A lone arginine stands among the largely nonpolar residues of the site considered here, on a thioredoxin domain-containing protein from Burkholderiales. None of the binders below has been made or tested, and their structures and binding effects are all predictions.

Target sequence: MPVFDPVADRTALAAALAGGNTRLVACLCAAWCGTCREYAQTFEQLAAKHPELCFVWVDIETHADWLDDHDIENFPTLLVQDAPQSPGQARFFGPVLPAIGILERMLDADVLGNATVAAPALREHLRAA

Starting minibinder: DDDIEEIIEELKELYEQLEFYNEYYKDDKEKKESFFIQFVYIFLSFIKDIIEDIDDDDDDDDIEKLIEIRTLFAKMFLIMFLN

That arginine is the target's Arg105, which forms salt bridges with Glu10 on the binder's first helix and Asp49 on its second. Each mutant is compared with its parent, the best design so far. All substitutions are in the binder, and every residue mentioned from position 73 upward is the target's.

Is the mutant with valine in place of Leu14 and leucine in place of Gln17 a better binder than the parent?

Result: No, it is predicted to be far poorer. In the parent's first helix, Leu14 rests on the target's Ile102, and Gln17 hydrogen-bonds to the backbone of Pro95 and Leu97. The mutant cannot be placed reliably on the target, and neither substitution can be blamed alone.

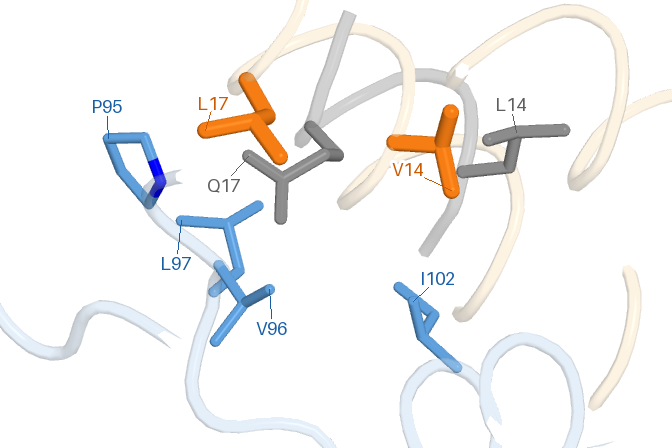
Leucine at 17 and valine at 14 near Pro95, Leu97 and Ile102, with old side chains gray, new ones orange and target residues blue. These views use one predicted model apiece and draw its polar contacts as dashes; a bond that most other predictions lack is treated as absent in the text.

Is binding gained or reduced with leucine in place of Tyr21?

Result: Predicted binding is reduced. Tyr21, on the first helix, lies against the target's Pro95 and hydrogen-bonds to its backbone. Leucine keeps the packing but has no hydroxyl to make that bond, which probably accounts for the loss.

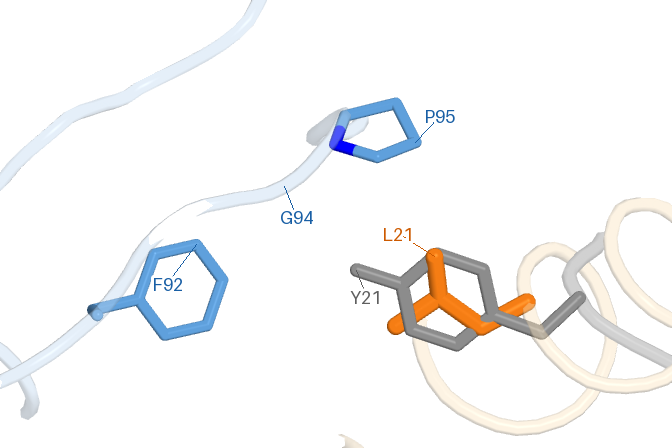
Leucine in place of Tyr21, with the target's Phe92, Gly94 and Pro95.

Is binding lower or higher with histidine in place of Lys31?

Result: Lower, as modelled. Lys31, on the second helix, forms a salt bridge with the target's Glu73. Histidine, shorter and mostly uncharged, finds no lasting partner, suggesting that the charge pair helps this parent.

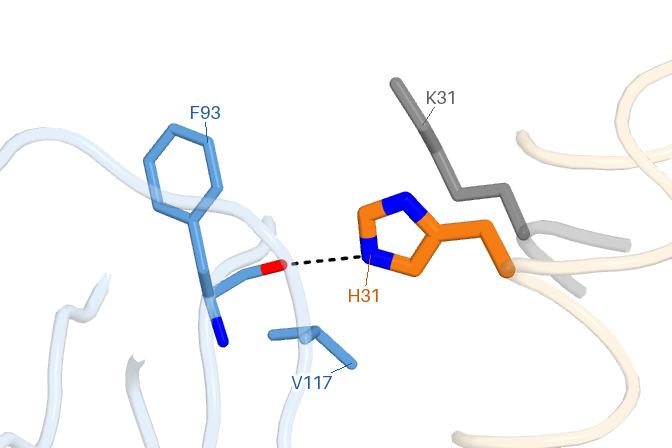
Histidine in place of Lys31, with the target's Phe93 and Val117 and the old binder overlaid on the new pose.

Do aspartate in place of Glu10, methionine in place of Leu14, glutamate in place of Gln38 and serine in place of Ile42 make a better binder?

Result: No, a much poorer one is predicted, with no dependable pose. In the parent, Glu10 pairs with the target's Arg105, Leu14 meets Ile102, Gln38 lies on Phe92, and Ile42 covers Met106 and Val111. Serine or a new charge may suit those nonpolar surfaces badly, but the effects cannot be separated.

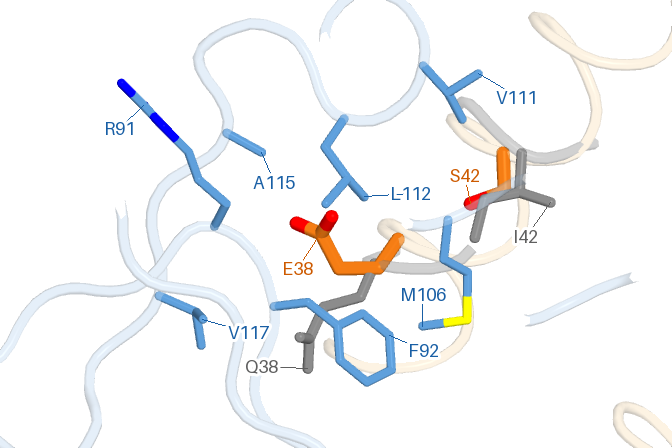
Glutamate at 38 and serine at 42, overlaid on the parent's pose near the target's Phe92, Met106 and Val111.

Is binding gained or reduced with methionine in place of Gln17 and tyrosine in place of Phe35?

Result: Neither; computed binding is about unchanged, and the parent stays. Methionine gives up glutamine's backbone hydrogen bonds but reaches the target's Ile102. Tyrosine only grazes Phe93 and Gly94, whereas phenylalanine sits on Gly94 and Pro95. Gains and losses may cancel.

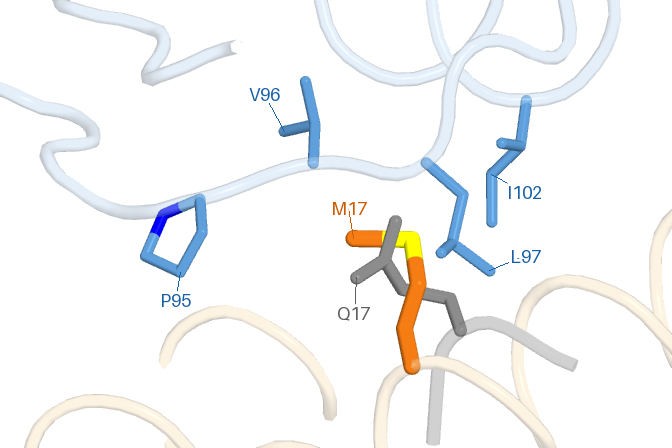
Methionine in place of Gln17, with the target's Val96, Leu97 and Ile102.

Is binding lower or higher with glutamine in place of Phe35?

Result: Predicted binding is higher, and this mutant becomes the parent. The second helix loses a ring against the target's Gly94 and Pro95, and glutamine merely brushes Phe93, Gly94 and Val117. The binder's Phe20 picks up Asn74, but the contacts do not clearly explain the gain.

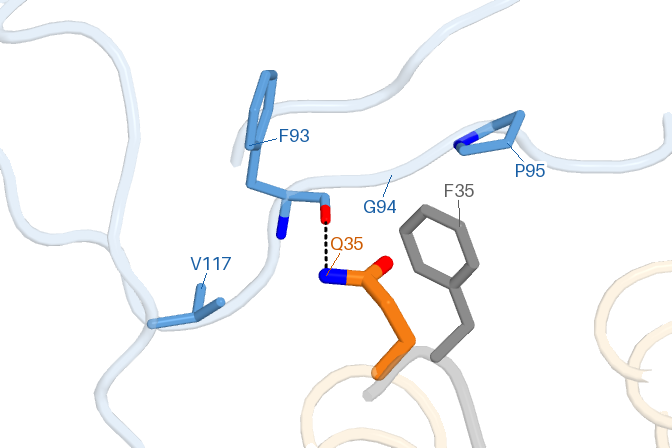
Glutamine in place of Phe35, with the target's Phe93, Gly94, Pro95 and Val117.

Is the mutant with arginine in place of Glu13 and glutamate in place of Tyr25 a better binder?

Result: No, it is expected to be far poorer, and its pose is uncertain. Glu13 accepts hydrogen bonds from the backbone of Gly101 and Ile102, near the start of a target helix, where negative charge is generally welcome. Arginine plausibly suits that spot badly, although replacing Tyr25, which skims Pro95, may contribute.

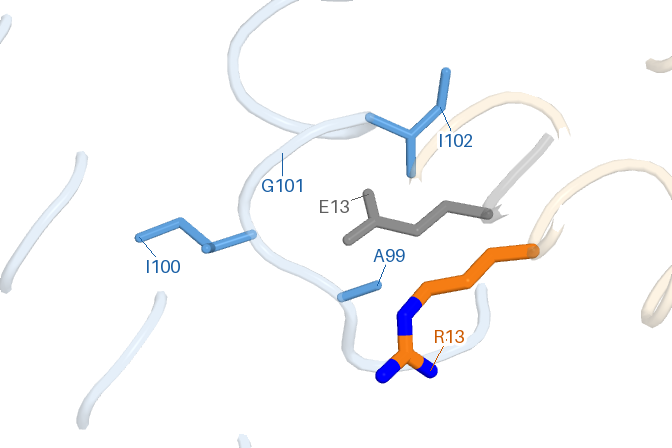
Arginine in place of Glu13, overlaid on the parent's pose beside the target's Ala99 to Ile102.

Is binding gained or reduced with aspartate in place of Glu10, lysine in place of Glu16, alanine in place of Phe39 and leucine in place of Phe46?

Result: Reduced, by prediction. The shorter aspartate loses the salt bridge to the target's Arg105, alanine falls short of Phe92, and leucine keeps Arg105 but leaves Ile102. Position 16 hardly meets the target either way. Glu13 also loses its backbone hydrogen bonds, so several causes are possible.

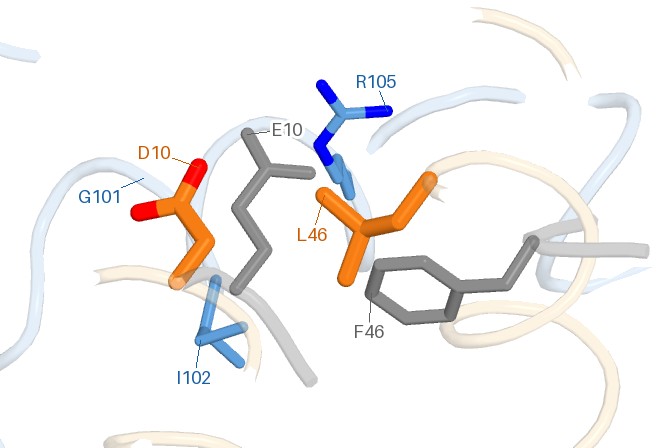
Aspartate at 10 and leucine at 46, with the target's Gly101, Ile102 and Arg105.

Is binding lower or higher with isoleucine in place of Tyr25 and valine in place of Phe39?

Result: Modelled binding is much lower. Valine still meets the target's Phe92, while isoleucine loses a faint contact with Pro95. Elsewhere, Glu13 loses its bond to Gly101, Tyr41 leaves Leu112, and Asp27 approaches the like-charged Glu73. New polar contacts also form, including a Lys32 salt bridge to Glu73, so the size of the drop is hard to explain.

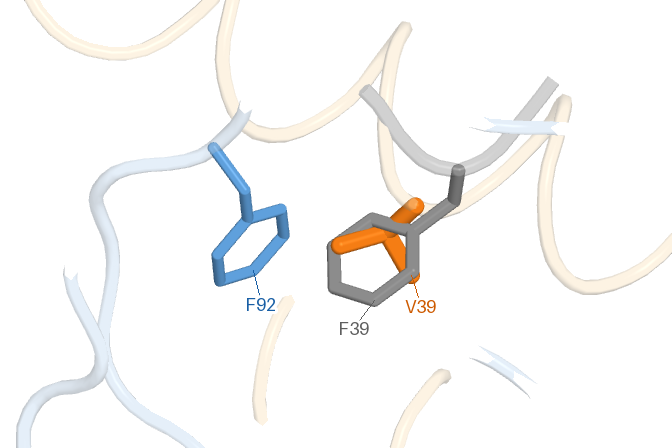
Valine in place of Phe39, with the target's Phe92.

Do histidine in place of Glu13 and valine in place of Ile42 improve on the parent?

Result: No, the predicted binding is poorer. Histidine stays against the target's Ala99 and Ile102 without glutamate's backbone hydrogen bonds. The smaller valine meets Arg105 and Val111 but loses Met106 and Leu112, and Leu14 slips off Ile102. Either substitution could be responsible.

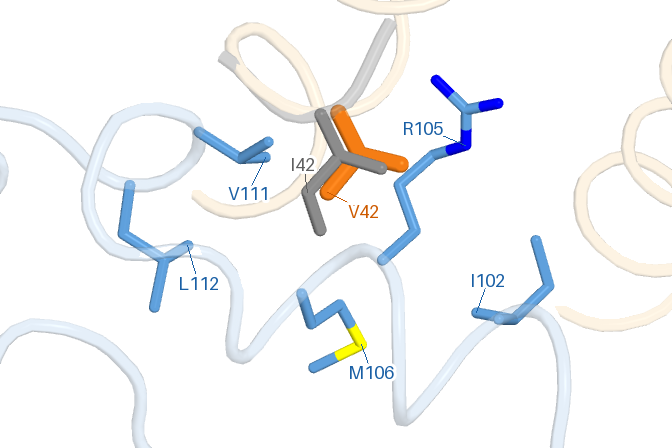
Valine in place of Ile42, with the target's Arg105, Met106, Val111 and Leu112.

Is binding gained or reduced with isoleucine in place of Gln38 and valine in place of Tyr41?

Result: Computed binding is reduced. Isoleucine packs against the target's Phe92, Met106 and Leu112 but cannot reproduce glutamine's hydrogen bond to the Phe93 backbone. Valine trades Leu112 and Ala115 for Val111. The new packing apparently does not repay these losses.

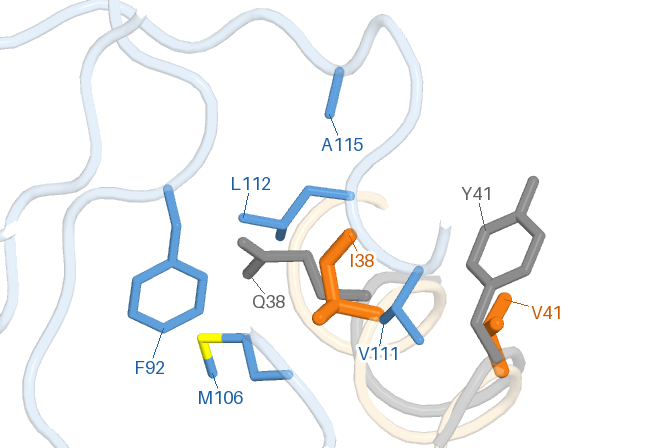
Isoleucine at 38 and valine at 41 near the target's Phe92, Val111 and Leu112, with the old binder overlaid on the new pose.

Is binding lower or higher with phenylalanine in place of Tyr25?

Result: Neither; the prediction is essentially the same, and the parent is kept. Both rings only skim the target's Pro95, so this hydroxyl seems to matter little.

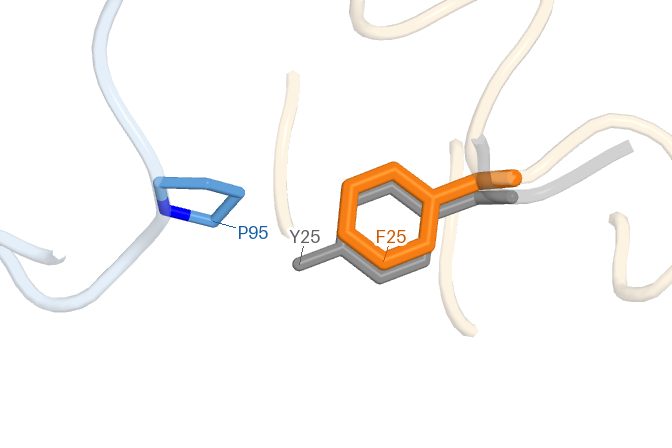
Phenylalanine in place of Tyr25, with the target's Pro95.

Is the mutant with proline in place of Glu16 and lysine in place of Gln38 a better binder?

Result: No, it is modelled as far poorer, without a trustworthy pose. Glu16 scarcely reaches the target's Leu97, but proline could distort the first helix. Lysine replaces the amide that bonds to the Phe93 backbone and may be repelled by Arg91.

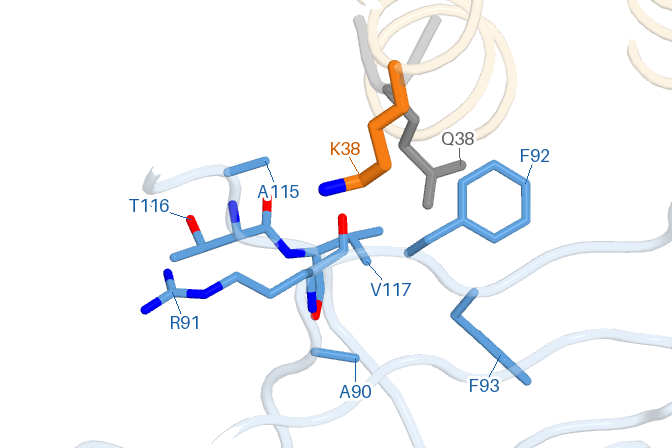
Lysine in place of Gln38, overlaid on the parent's pose near the target's Arg91, Phe92, Phe93 and Val117.

Is binding gained or reduced with proline in place of Tyr41 and leucine in place of Phe46?

Result: A gain is predicted, and both substitutions carry forward. These smaller second-helix residues keep the target's Leu112 and Arg105, respectively, while releasing Ala115 and Ile102. The contacts leave the gain unexplained, particularly as proline usually strains a helix.

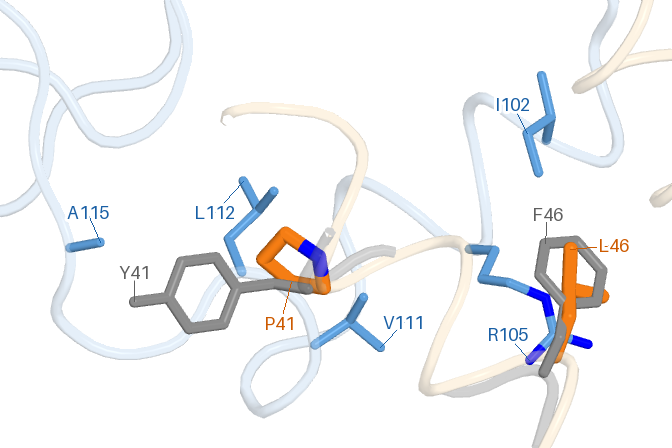
Proline at 41 and leucine at 46, with the target's Ile102, Arg105, Leu112 and Ala115.

Is binding lower or higher with tyrosine in place of Phe20, leucine in place of Tyr24, phenylalanine in place of Tyr25 and leucine in place of Ile42?

Result: Higher, as computed, making this the parent. Position 20 releases the target's Asn74, while Leu24 holds it and adds Pro95. Phe25 makes no lasting contact. Leu42 keeps Ile102 and Met106 but leaves Arg105. The nonpolar surfaces may fit better, though no single substitution can take the credit.

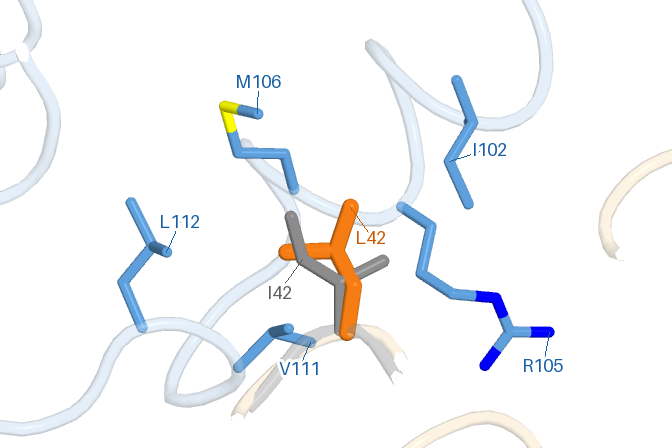
Leucine in place of Ile42, with the target's Ile102, Arg105 and Met106.

Do methionine in place of Leu11 and leucine in place of Gln17 make a better binder?

Result: Yes, it is predicted to be better, and both are kept. Position 11 has no stable target contact before or after. Leu17 gives up glutamine's backbone hydrogen bonds and lies against both Val96 and Leu97, plausibly suiting that nonpolar target loop. Methionine could also help indirectly.

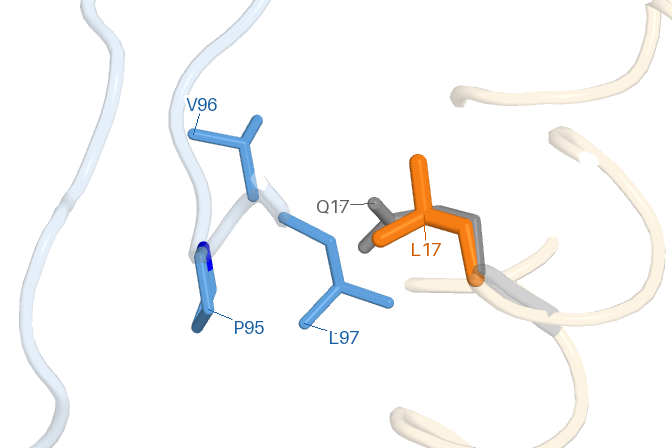
Leucine in place of Gln17, with the target's Pro95, Val96 and Leu97.

Is binding gained or reduced with valine in place of Leu14 and phenylalanine in place of Tyr21?

Result: Expected binding is greatly reduced. Valine still touches the target's Ile102, but neighbouring Glu13 loses its backbone hydrogen bonds. Phenylalanine covers Pro95 and Val96 without tyrosine's bond to Pro95. Valine at 14 and loss of this hydroxyl each feature in an earlier setback, so both are suspect.

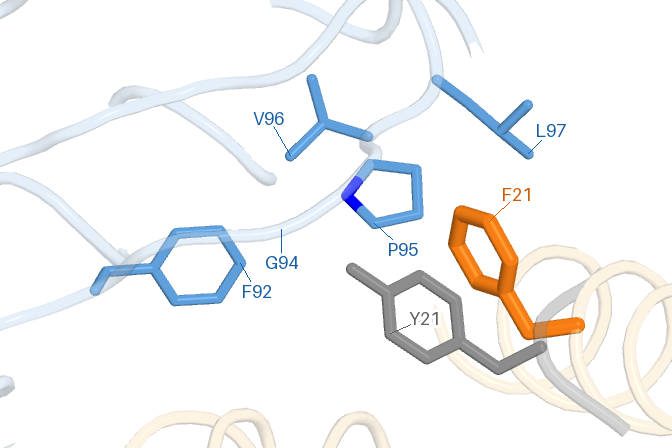
Phenylalanine in place of Tyr21, with the target's Gly94, Pro95 and Val96.

Is binding lower or higher with tyrosine in place of Glu10, lysine in place of Leu14, phenylalanine in place of Tyr20 and arginine in place of Tyr21?

Result: Far lower, by prediction, and no convincing pose emerges. The mutant retains a ring at 20 but removes the acid paired with the target's Arg105, the leucine on Ile102 and the hydroxyl bonded to Pro95. Positive charges facing nonpolar surface probably add to the cost.

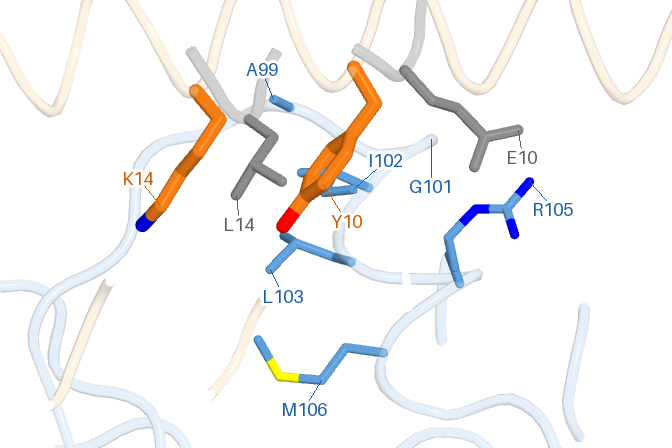
Tyrosine at 10 and lysine at 14, overlaid on the parent's pose near the target's Gly101, Ile102 and Arg105.

The best design overall carries Met11, Leu17, Tyr20, Leu24, Phe25, Gln35, Pro41, Leu42 and Leu46. It is predicted to bind far better than the starting design, and its interface is modelled with confidence.

Final sequence: DDDIEEIIEEMKELYELLEYYNELFKDDKEKKESQFIQFVPLFLSLIKDIIEDIDDDDDDDDIEKLIEIRTLFAKMFLIMFLN

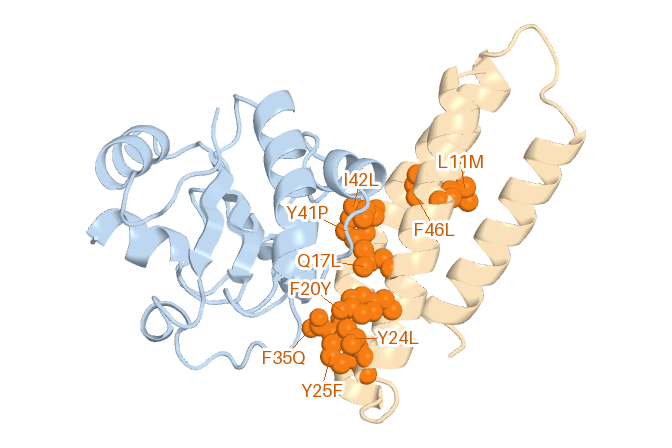
The final complex, with the target pale blue, the binder pale orange and side chains that differ from the start as orange spheres.

Against this target, the predictions favor nonpolar packing combined with polar groups that reach exposed backbone. The binder's Glu13 bonds to Gly101 and Ile102, Tyr21 to Pro95, and Gln38 to Phe93, though only Tyr21 is probed by a single substitution. The acids Glu10 and Asp49, together with Ser45, engage the target's Arg105.

For packing, the favored binder has leucines at 14 and 42 against Ile102, at 17 against Val96 and Leu97, at 24 against Pro95 and at 46 against Arg105. Rings at 20 and 39 cover Leu97 and Phe92, Pro41 meets Leu112, and glutamine is preferred to phenylalanine at 35. The predictions, mostly from combined substitutions, argue against replacing the glutamates at 10 and 13, losing the hydroxyl at 21, the lysine at 31 or the amide at 38, shrinking 14, 39 or 42, and placing charge against the target's nonpolar surface.